Biochemist: The surface at issue belongs to a LacI family DNA-binding transcriptional regulator from Bacillota. It is mostly helical, with a loop between helices, and the binder covering it is a nanobody. Both chains are numbered sequentially from their first residue.
Target sequence: MNIKERILISGFRQWEIAEVMGVSEFTLSRYLRRPDRMDPQVEKRIEKAMDELRAGEGVKNDKKNGCAK
Starting nanobody, our first reference: QVQLVESGGGLVQAGGSLRLSCAASGYTSDDMLLGWFRQAPGKEREGVAAMWLSNGKPLYADSVKGRFTISRDKGKNTVYLQMDSLKPEDTATYYCAAIIDDPDGSFYRQWGQGTQVTVSS

Modelled complex:
């Protein structure tokens, strides 16, 4: 699976990934237009963002509602 | 809009098998991914398996590789999920999902109503 396919099957919304990465949804969409031409450093940042979302690491202090990020 | 009708859920003992089906209608794009997500109580919805309708390429979550198989009817927008070697951890509501991939890099998910799968020990 390429990085876009991993995002699509992850269930994470585009805004959630963008928020963890510290970019806009617009910026993330532009990265995703050409997943085959994505900068490897950007791909690593997306993967890290999804790992953080799965683990709930960056969101444990998020509103005391363990599932809401 | 895509209309999704899923079926095939039920109660089964650990080690057993179930087969889910999902029929899609009303869609207009070959860039659609059709498959299943699941959600257990108190957990986030997670992807299970899906298939690109344009070329039939399957995608699987790591947790179900080798146990679940996604397939499709010839000439129809119906996909099937064969679930073998079921574990209590597979217990969840399974939602058929259509994921529409837009050329601008955005994507949209549309959901079915869900079918319950319960795996008892």
């Amino acid at each position: 699976m390429n990085i876009k396919e991993r995002i699509l099957i992850s269930g994470f919304r585009q805004w959630e990934i963008a928020e963890v990465m510290g970019v806009s949804e617009f910026t993330l969409s532009r990265y995703l237009r050409r997943p085959d031409r994505m900068d490897p450093q950007v791909e690593k940042r997306i993967e890290k963002a999804m790992d953080e979302l799965r683990a709930g690491e960056g969101v444990k202090n998020d509103k005391k509602n363990g599932c809401a990020k | 809009q895509v209309q999704l009708v899923e079926s095939g859920g039920g109660l089964v003992q650990a080690g057993g098998s179930l087969r889910l089906s999902c029929a899609a209608s009303g869609y207009t794009s070959d860039d659609m991914l059709l498959g299943w997500f699941r959600q257990a109580p108190g957990k986030e919805r997670e992807g299970v398996a899906a298939m690109w309708l344009s070329n039939g390429k399957p995608l699987y979550a790591d947790s179900v590789k080798g146990r679940f198989t996604i397939s499709r009817d010839k000439g129809k927008n119906t996909v099937y999920l064969q679930m073998d070697s079921l574990k209590p951890e597979d217990t969840a509501t399974y939602y058929c999902a259509a994921i529409i991939d837009d050329p601008d890099g955005s994507f949209y998910r549309q959901w079915g109503q869900g079918t319950q799968v319960t795996v008892s020990s």
What does the nanobody meet there?

Structural biologist: A greasy patch with charge at its edge. The target offers Ile7, Leu8 and Ile9, then Gly11 and Phe12 in the loop, with Lys4 and Glu5 nearby. On the binder, framework Phe37 rests on the target's Ile9 and Gly11, and Gly47 pairs backbone to backbone with Ile9. Lys57 in CDR2 forms a salt bridge with Glu5, and Asp101 in CDR3 forms one with Lys4. All of this, structures and binding effects alike, is computed, not measured.

Biochemist: Start in CDR2 with Leu59 to Trp. Leu59 sits against the target's Met1 and Glu5. Would the binder bind better or worse after this replacement?

Structural biologist: Much worse, according to the prediction, so the reference stays. The model gives no reliable placement for the variant, so there are no new contacts to read. Trp's extra bulk may be hard to accommodate where Leu fits.

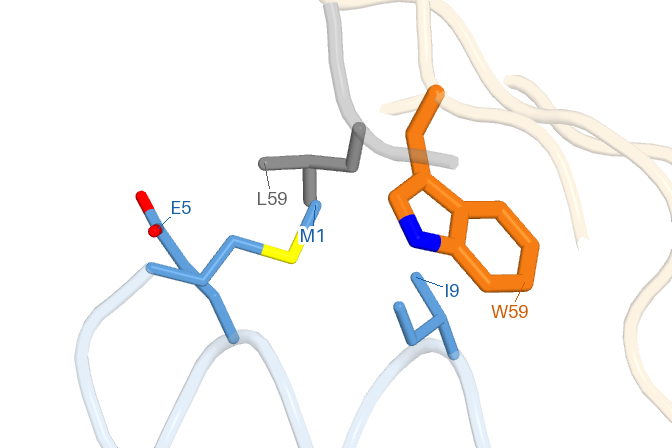
Close-up of Leu59 to Trp, with the old side chain in gray, the new one in orange and the target's Met1, Glu5 and Ile9 in blue. Each close-up shows one of several predicted models, with close polar atoms joined by dashes; the text follows the consensus of the predictions, so the two can differ.

Biochemist: Next is CDR3, Arg109 to Val. The Arg side chain hydrogen-bonds to the backbone of the target's Ile7, Leu8 and Phe12 and lies against Gly11. Choose one label: beneficial, detrimental or neutral.

Structural biologist: Detrimental, by prediction, and the reference is kept. Val109 holds no steady contact with the target. The backbone of the binder's Gly105 picks up a hydrogen bond to Gln14, but that doesn't appear to compensate. Val is small and nonpolar, so it can't replace the side-chain hydrogen bonds, which is the likely reason.

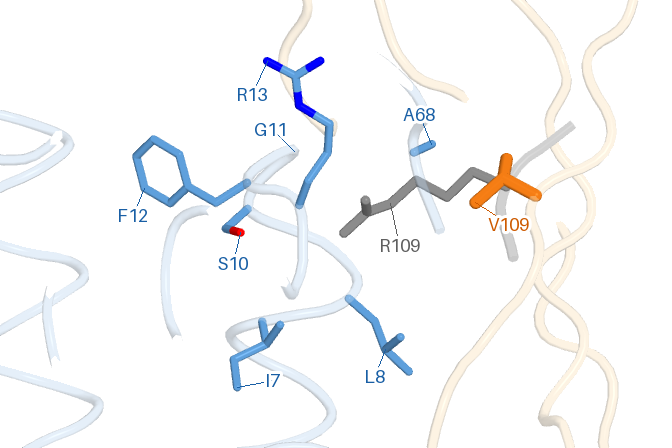
Close-up of Arg109 to Val, with the target's Ile7, Leu8, Ser10, Gly11, Phe12, Arg13 and Ala68 drawn.

Biochemist: The same position again, now Arg109 to Tyr, starting from those same Arg contacts. Could you be kind and say whether the binder attaches to the target better than before?

Structural biologist: Yes, it is predicted to attach better, and this variant becomes the reference. Tyr109's side chain hydrogen-bonds to the backbone of Ile7, Leu8, Gly11 and Phe12 and still lies against Gly11. Elsewhere, the binder's Phe107 gains contact with Arg13, while Leu33 loses its contact with Leu8. Tyr probably suits the spot because it combines a polar hydroxyl with an aromatic ring.

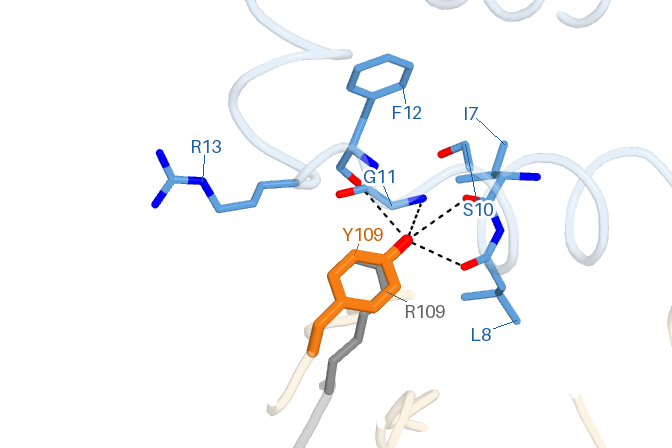
Close-up of Arg109 to Tyr, with the target's Ile7, Leu8, Ser10, Gly11, Phe12 and Arg13 drawn.

Biochemist: With Tyr109 in place, take Phe107 to Trp, also in CDR3. Phe107 nestles among the target's Ile7, Leu8, Arg13, Gln14 and Leu32, and its backbone hydrogen-bonds to Gln14. Better or worse?

Structural biologist: Better, the model suggests, and Trp107 is carried forward. It keeps those side-chain neighbors and adds Ile17 and Leu28, while its side chain hydrogen-bonds to the backbone of Phe12. Gly105's backbone also gains a hydrogen bond to Lys4. The larger aromatic surface, with an NH that Phe lacks, plausibly explains the gain.

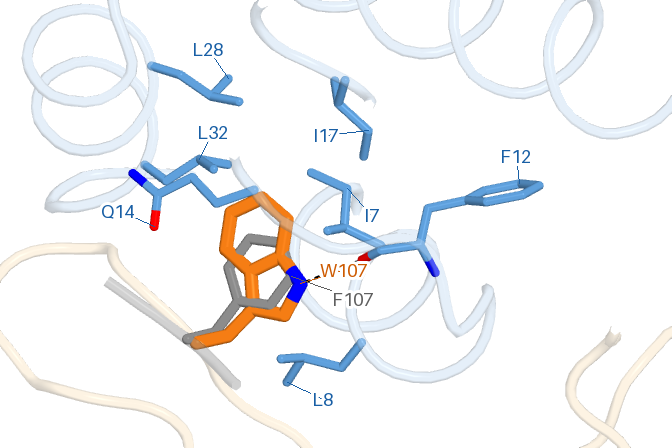
Close-up of Phe107 to Trp, with the target's Ile7, Leu8, Phe12, Gln14, Ile17, Leu28 and Leu32 drawn.

Biochemist: Back to CDR2 for Trp52 to Tyr. Trp52 hydrogen-bonds to the target's Glu5 and rests on Leu8. Which label fits: beneficial, detrimental or neutral?

Structural biologist: Beneficial, as predicted, so Tyr52 joins the reference. Yet Tyr52 itself makes only slight contact with Glu5 and Leu8. The one recorded gain is elsewhere, where Trp107 now also reaches Lys4. Local contacts don't explain the improvement.

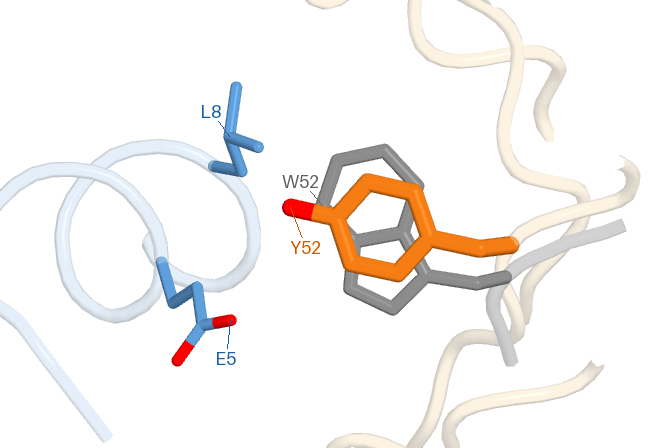
Close-up of Trp52 to Tyr, with the target's Glu5 and Leu8 drawn.

Biochemist: Now Gly105 to Leu in CDR3. Gly105 has no side chain to offer, but its backbone hydrogen-bonds to the target's Lys4. Does the binder attach better than before?

Structural biologist: No, it is expected to attach far less well, and the reference stands. Leu105 has no steady contact, and the hydrogen bond to Lys4 is gone. Asp101 loses touch with Leu8 and Trp107 with Leu28, though Ser106 now meets Gln14. A side chain may simply be too much bulk here.

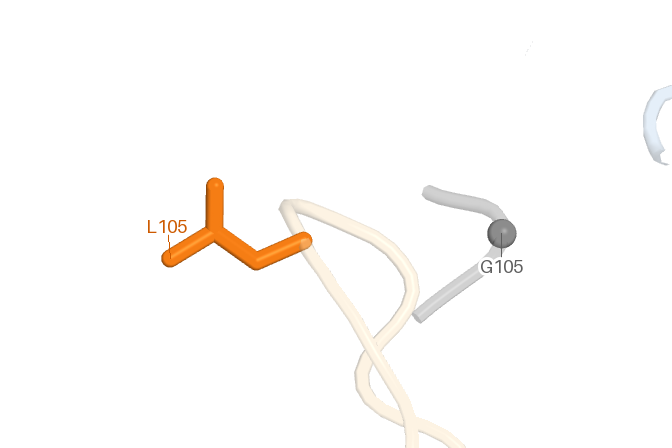
Close-up of Gly105 to Leu, with the old binder laid onto the new pose and no target residue near enough to be drawn.

Biochemist: Consider Asp101 to Lys, also in CDR3. Asp101 forms the salt bridge with the target's Lys4 and touches Leu8. Would binding be better or worse?

Structural biologist: Far worse in the prediction, so Asp101 stays. Lys101 finds no steady partner. Tyr52 gains a hydrogen bond and closer contact with Glu5, but Gly105 loses its bond to Lys4, and Trp107 loses Ile7 and its bond to Phe12's backbone. The likely cause is charge: a positive residue replaces a negative one opposite a lysine.

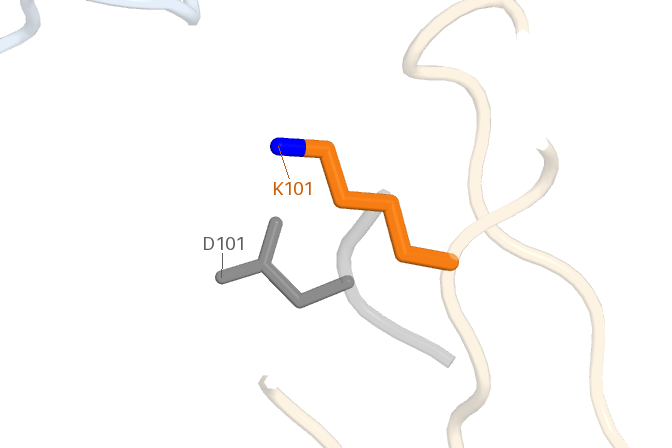
Close-up of Asp101 to Lys, with the old binder laid onto the new pose and no target residue near enough to be drawn.

Biochemist: Return to Gly105, this time to Phe, with the same backbone bond to the target's Lys4 at stake. Beneficial, detrimental or neutral?

Structural biologist: Strongly detrimental, by the model's estimate; the reference is unchanged. Phe105 makes no steady contact, and the Lys4 bond disappears. Trp107's backbone, Tyr108 and Tyr109 all gain contacts with Arg13, while Trp107 loses Leu28. Again, bulk at a glycine position is the simplest inference.

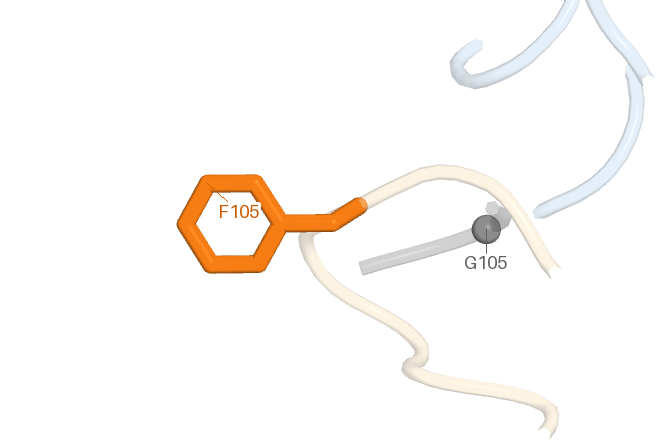
Close-up of Gly105 to Phe, with the old binder laid onto the new pose and no target residue near enough to be drawn.

Biochemist: Ile99 to Pro comes next. Ile99, in CDR3, presses on the target's Leu8. Is the binder's hold on the target any better with Pro?

Structural biologist: No, the hold is predicted to be far weaker, and Ile99 remains. The variant has no trustworthy modelled pose, so its contacts can't be compared. Proline's rigid backbone may not suit this part of the loop.

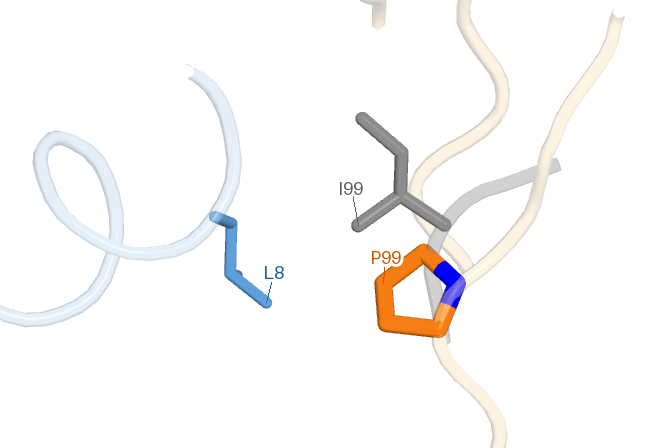
Close-up of Ile99 to Pro, with the target's Leu8 drawn.

Biochemist: At Leu59 in CDR2, try Lys instead. Leu59 still lies against the target's Met1 and Glu5. Better or worse?

Structural biologist: Much worse, apparently, on computed binding, so Leu59 is retained. Here too the placement is unreliable. Glu5 might seem to invite a positive charge, but Lys gives up Leu's greasy character beside Met1, which may cost more.

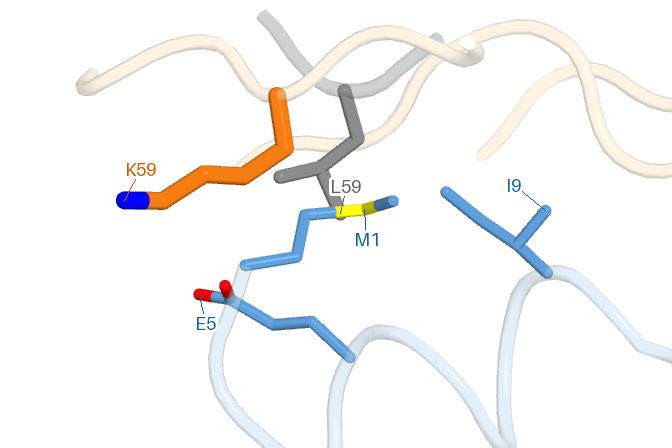
Close-up of Leu59 to Lys, with the target's Met1, Glu5 and Ile9 drawn.

Biochemist: What about Asp102 to Tyr? This CDR3 residue only grazes the target's Lys4. Choose a label.

Structural biologist: Neutral, on the prediction: about the same as the reference, which is left as it is. Tyr102 also only grazes Lys4. With so little contact before or after, the side chain probably matters little here.

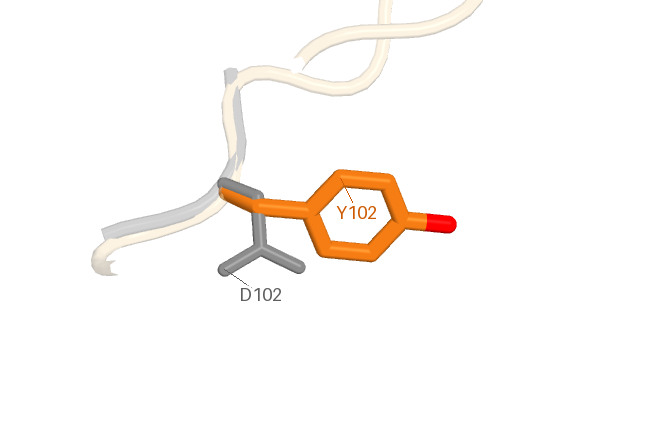
Close-up of Asp102 to Tyr, with no target residue near enough to be drawn.

Biochemist: Two residues along is Asp104, to Pro. Asp104 lightly touches the target's Ser29, Arg30 and Arg33. Does this replacement help the binder attach?

Structural biologist: No, attachment is predicted to be far poorer, and Asp104 stays. Pro104 has no steady contact. Asp101 loses Leu8, Gly105 loses its bond to Lys4, and Trp107 loses its contact with Lys4. Proline's restricted backbone may disturb the loop, although the lost negative charge near two arginines could also contribute.

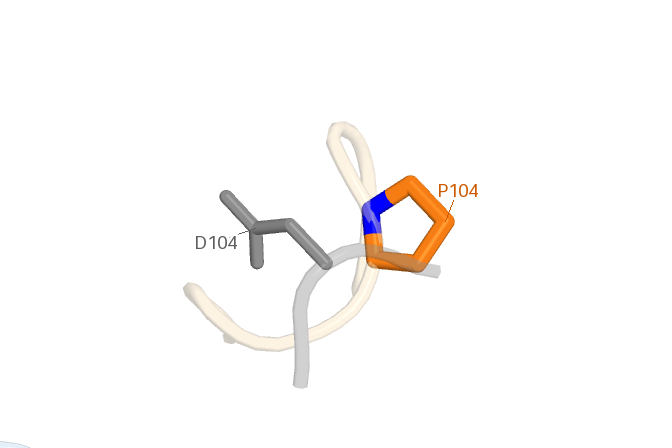
Close-up of Asp104 to Pro, with the old binder laid onto the new pose and no target residue near enough to be drawn.

Biochemist: Now Trp107 to Tyr. Trp107 contacts the target's Lys4, Ile7, Leu8, Arg13, Gln14, Ile17, Leu28 and Leu32. Its side chain bonds to Phe12's backbone, and its own backbone bonds to Gln14. Better or worse?

Structural biologist: Worse, in the model's view, so Trp107 is kept. Tyr107 retains both hydrogen bonds and adds one from its side chain to Gln14's backbone, but it loses Lys4, Ile17 and Leu28. Its smaller ring probably covers less of the greasy patch.

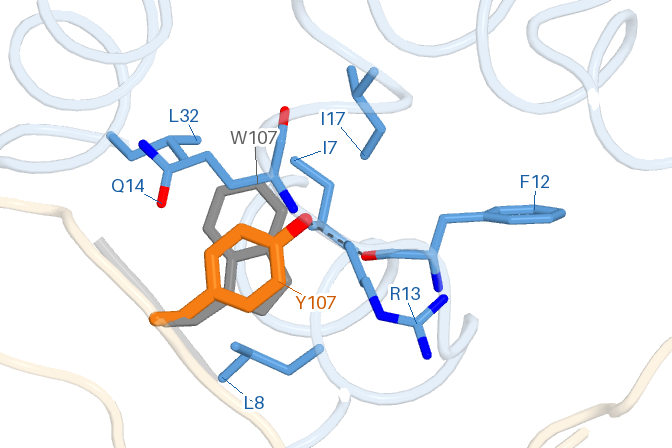
Close-up of Trp107 to Tyr, with the target's Ile7, Leu8, Phe12, Arg13, Gln14, Ile17 and Leu32 drawn.

Biochemist: Ile99 once more, to Tyr, with its contact on the target's Leu8 in play. Beneficial, detrimental or neutral?

Structural biologist: Detrimental, and by a wide margin in the prediction; Ile99 stays. No dependable pose emerges. Tyr is larger and more polar than Ile, and either difference might be poorly tolerated beside Leu8.

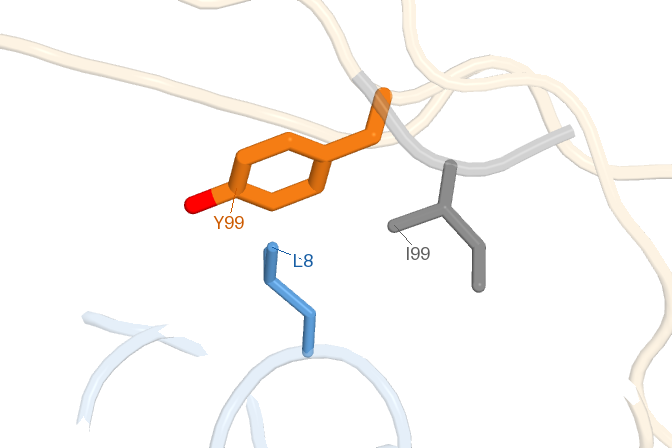
Close-up of Ile99 to Tyr, with the target's Leu8 drawn.

Biochemist: In CDR1, Leu33 to Trp. Leu33 makes only faint contact with the target's Leu8. Would you say the binder attaches better with Trp?

Structural biologist: No, it is predicted to attach much less well, and the reference holds. Trp33 actually makes fuller contact, with both Glu5 and Leu8. The contacts therefore don't explain the loss, and they show that more touching need not mean better predicted binding.

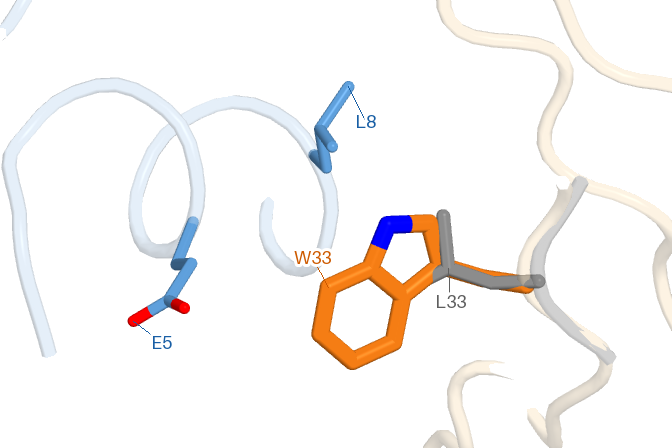
Close-up of Leu33 to Trp, with the target's Glu5 and Leu8 drawn.

Biochemist: Gly105 to Ile is another test of that backbone bond to the target's Lys4. Better or worse?

Structural biologist: Far worse, as computed, so Gly105 remains. Ile105 merely brushes Gln14, and the Lys4 bond is lost. Ser106 gains Gln14 and Tyr109 gains Arg13, but Asp101 loses Leu8 and Trp107 loses Ile17 and Leu28. Like Leu and Phe, Ile adds bulk that this position seems unable to take.

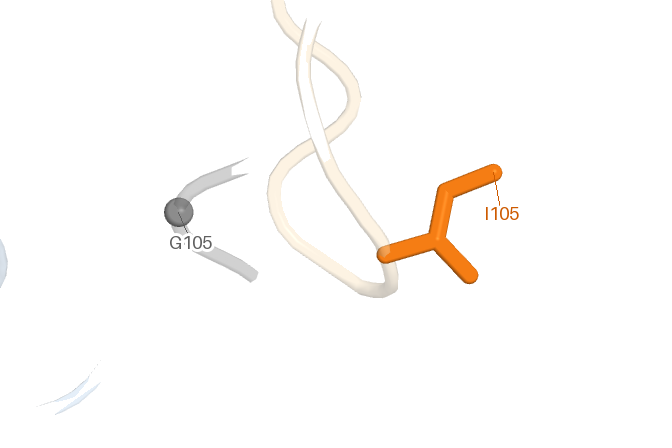
Close-up of Gly105 to Ile, with the old binder laid onto the new pose and no target residue near enough to be drawn.

Biochemist: Tyr109 to Arg puts the original residue back among the newer ones. Tyr109's side chain bonds to the backbone of the target's Ile7, Leu8, Gly11 and Phe12, and it rests on Leu8 and Gly11. Which label?

Structural biologist: Detrimental, the prediction says, and Tyr109 stays. Arg109 keeps all those hydrogen bonds and the contact with Gly11, but not the one with Leu8. Tyr's aromatic ring is probably the better match for that greasy neighbor.

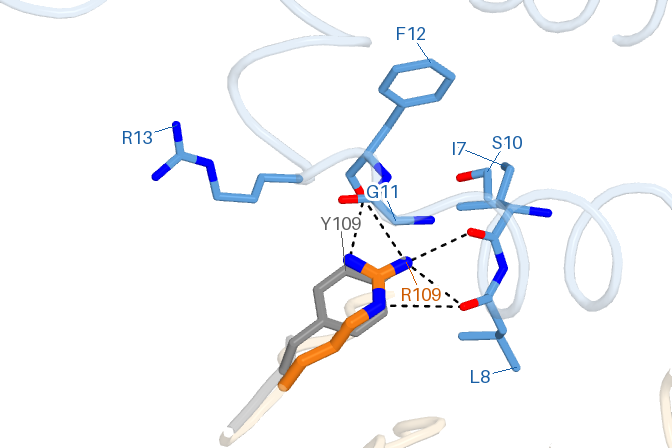
Close-up of Tyr109 to Arg, with the target's Ile7, Leu8, Ser10, Gly11, Phe12 and Arg13 drawn.

Biochemist: And Trp107 to Val, given Trp107's broad contacts from the target's Lys4 to Leu32 and its bonds to Phe12 and Gln14? Does the binder attach better than before?

Structural biologist: No, far less well by prediction, so Trp107 is retained. Val107 touches only Leu8. Leu33 regains Leu8, Asp104's backbone bonds to Arg33, and Gly105's backbone bonds to Gln14 instead of Lys4. Val is probably too small to fill the space Trp occupies.

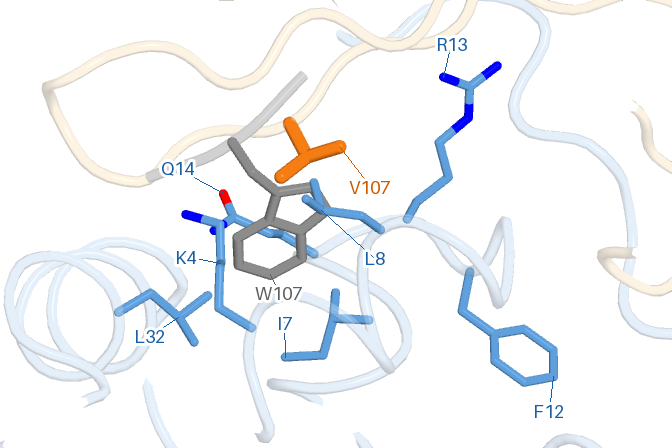
Close-up of Trp107 to Val, with the target's Lys4, Ile7, Leu8, Phe12, Arg13, Gln14 and Leu32 drawn.

Biochemist: That closes the series. Which design stands as the overall best?

Structural biologist: The one carrying Arg109 to Tyr, Phe107 to Trp and Trp52 to Tyr. It is predicted to bind far better than the starting nanobody, and its modelled interface is confident.
Final design: QVQLVESGGGLVQAGGSLRLSCAASGYTSDDMLLGWFRQAPGKEREGVAAMYLSNGKPLYADSVKGRFTISRDKGKNTVYLQMDSLKPEDTATYYCAAIIDDPDGSWYYQWGQGTQVTVSS

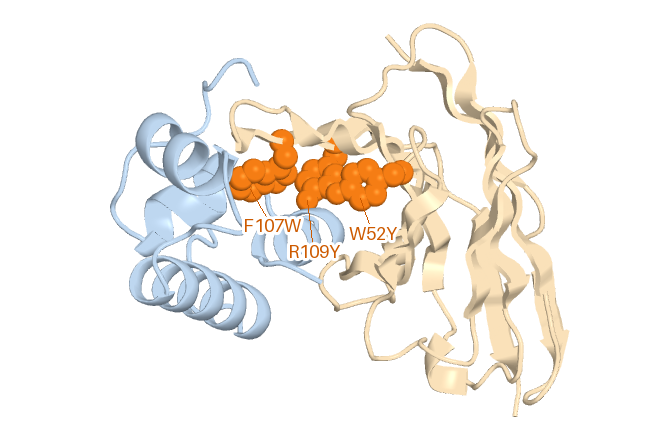
The whole final complex, with the target in pale blue, the binder in pale orange and the side chains that differ from the start as orange spheres.

Biochemist: So what does this target want from a binder?

Structural biologist: The predictions favor a large aromatic at 107, spread over the target's Ile7, Leu8, Ile17, Leu28 and Leu32. Trp comes out ahead of Phe and Tyr, and Val does very poorly. At 109 they favor Tyr, which can hydrogen-bond to the target's backbone and also cover Leu8 and Gly11; Arg is second to it, and Val loses the bonds.

Biochemist: And the smaller or charged positions?

Structural biologist: Keep glycine at 105, since Leu, Phe and Ile all cost the backbone bond to Lys4. Keep a negative charge at 101 facing Lys4. Leu59 and Ile99 look best left as modest greasy residues: Trp and Lys fail at the first, Pro and Tyr at the second. Avoid Pro at 104 and Trp at 33. Position 102 seems tolerant, though only Tyr is tried. Tyr is favored over Trp at 52, for reasons the contacts leave open. Phe37, Gly47, Lys57 and Ser106 also contact the target in the final model, but no variant tests them, so their importance remains an assumption.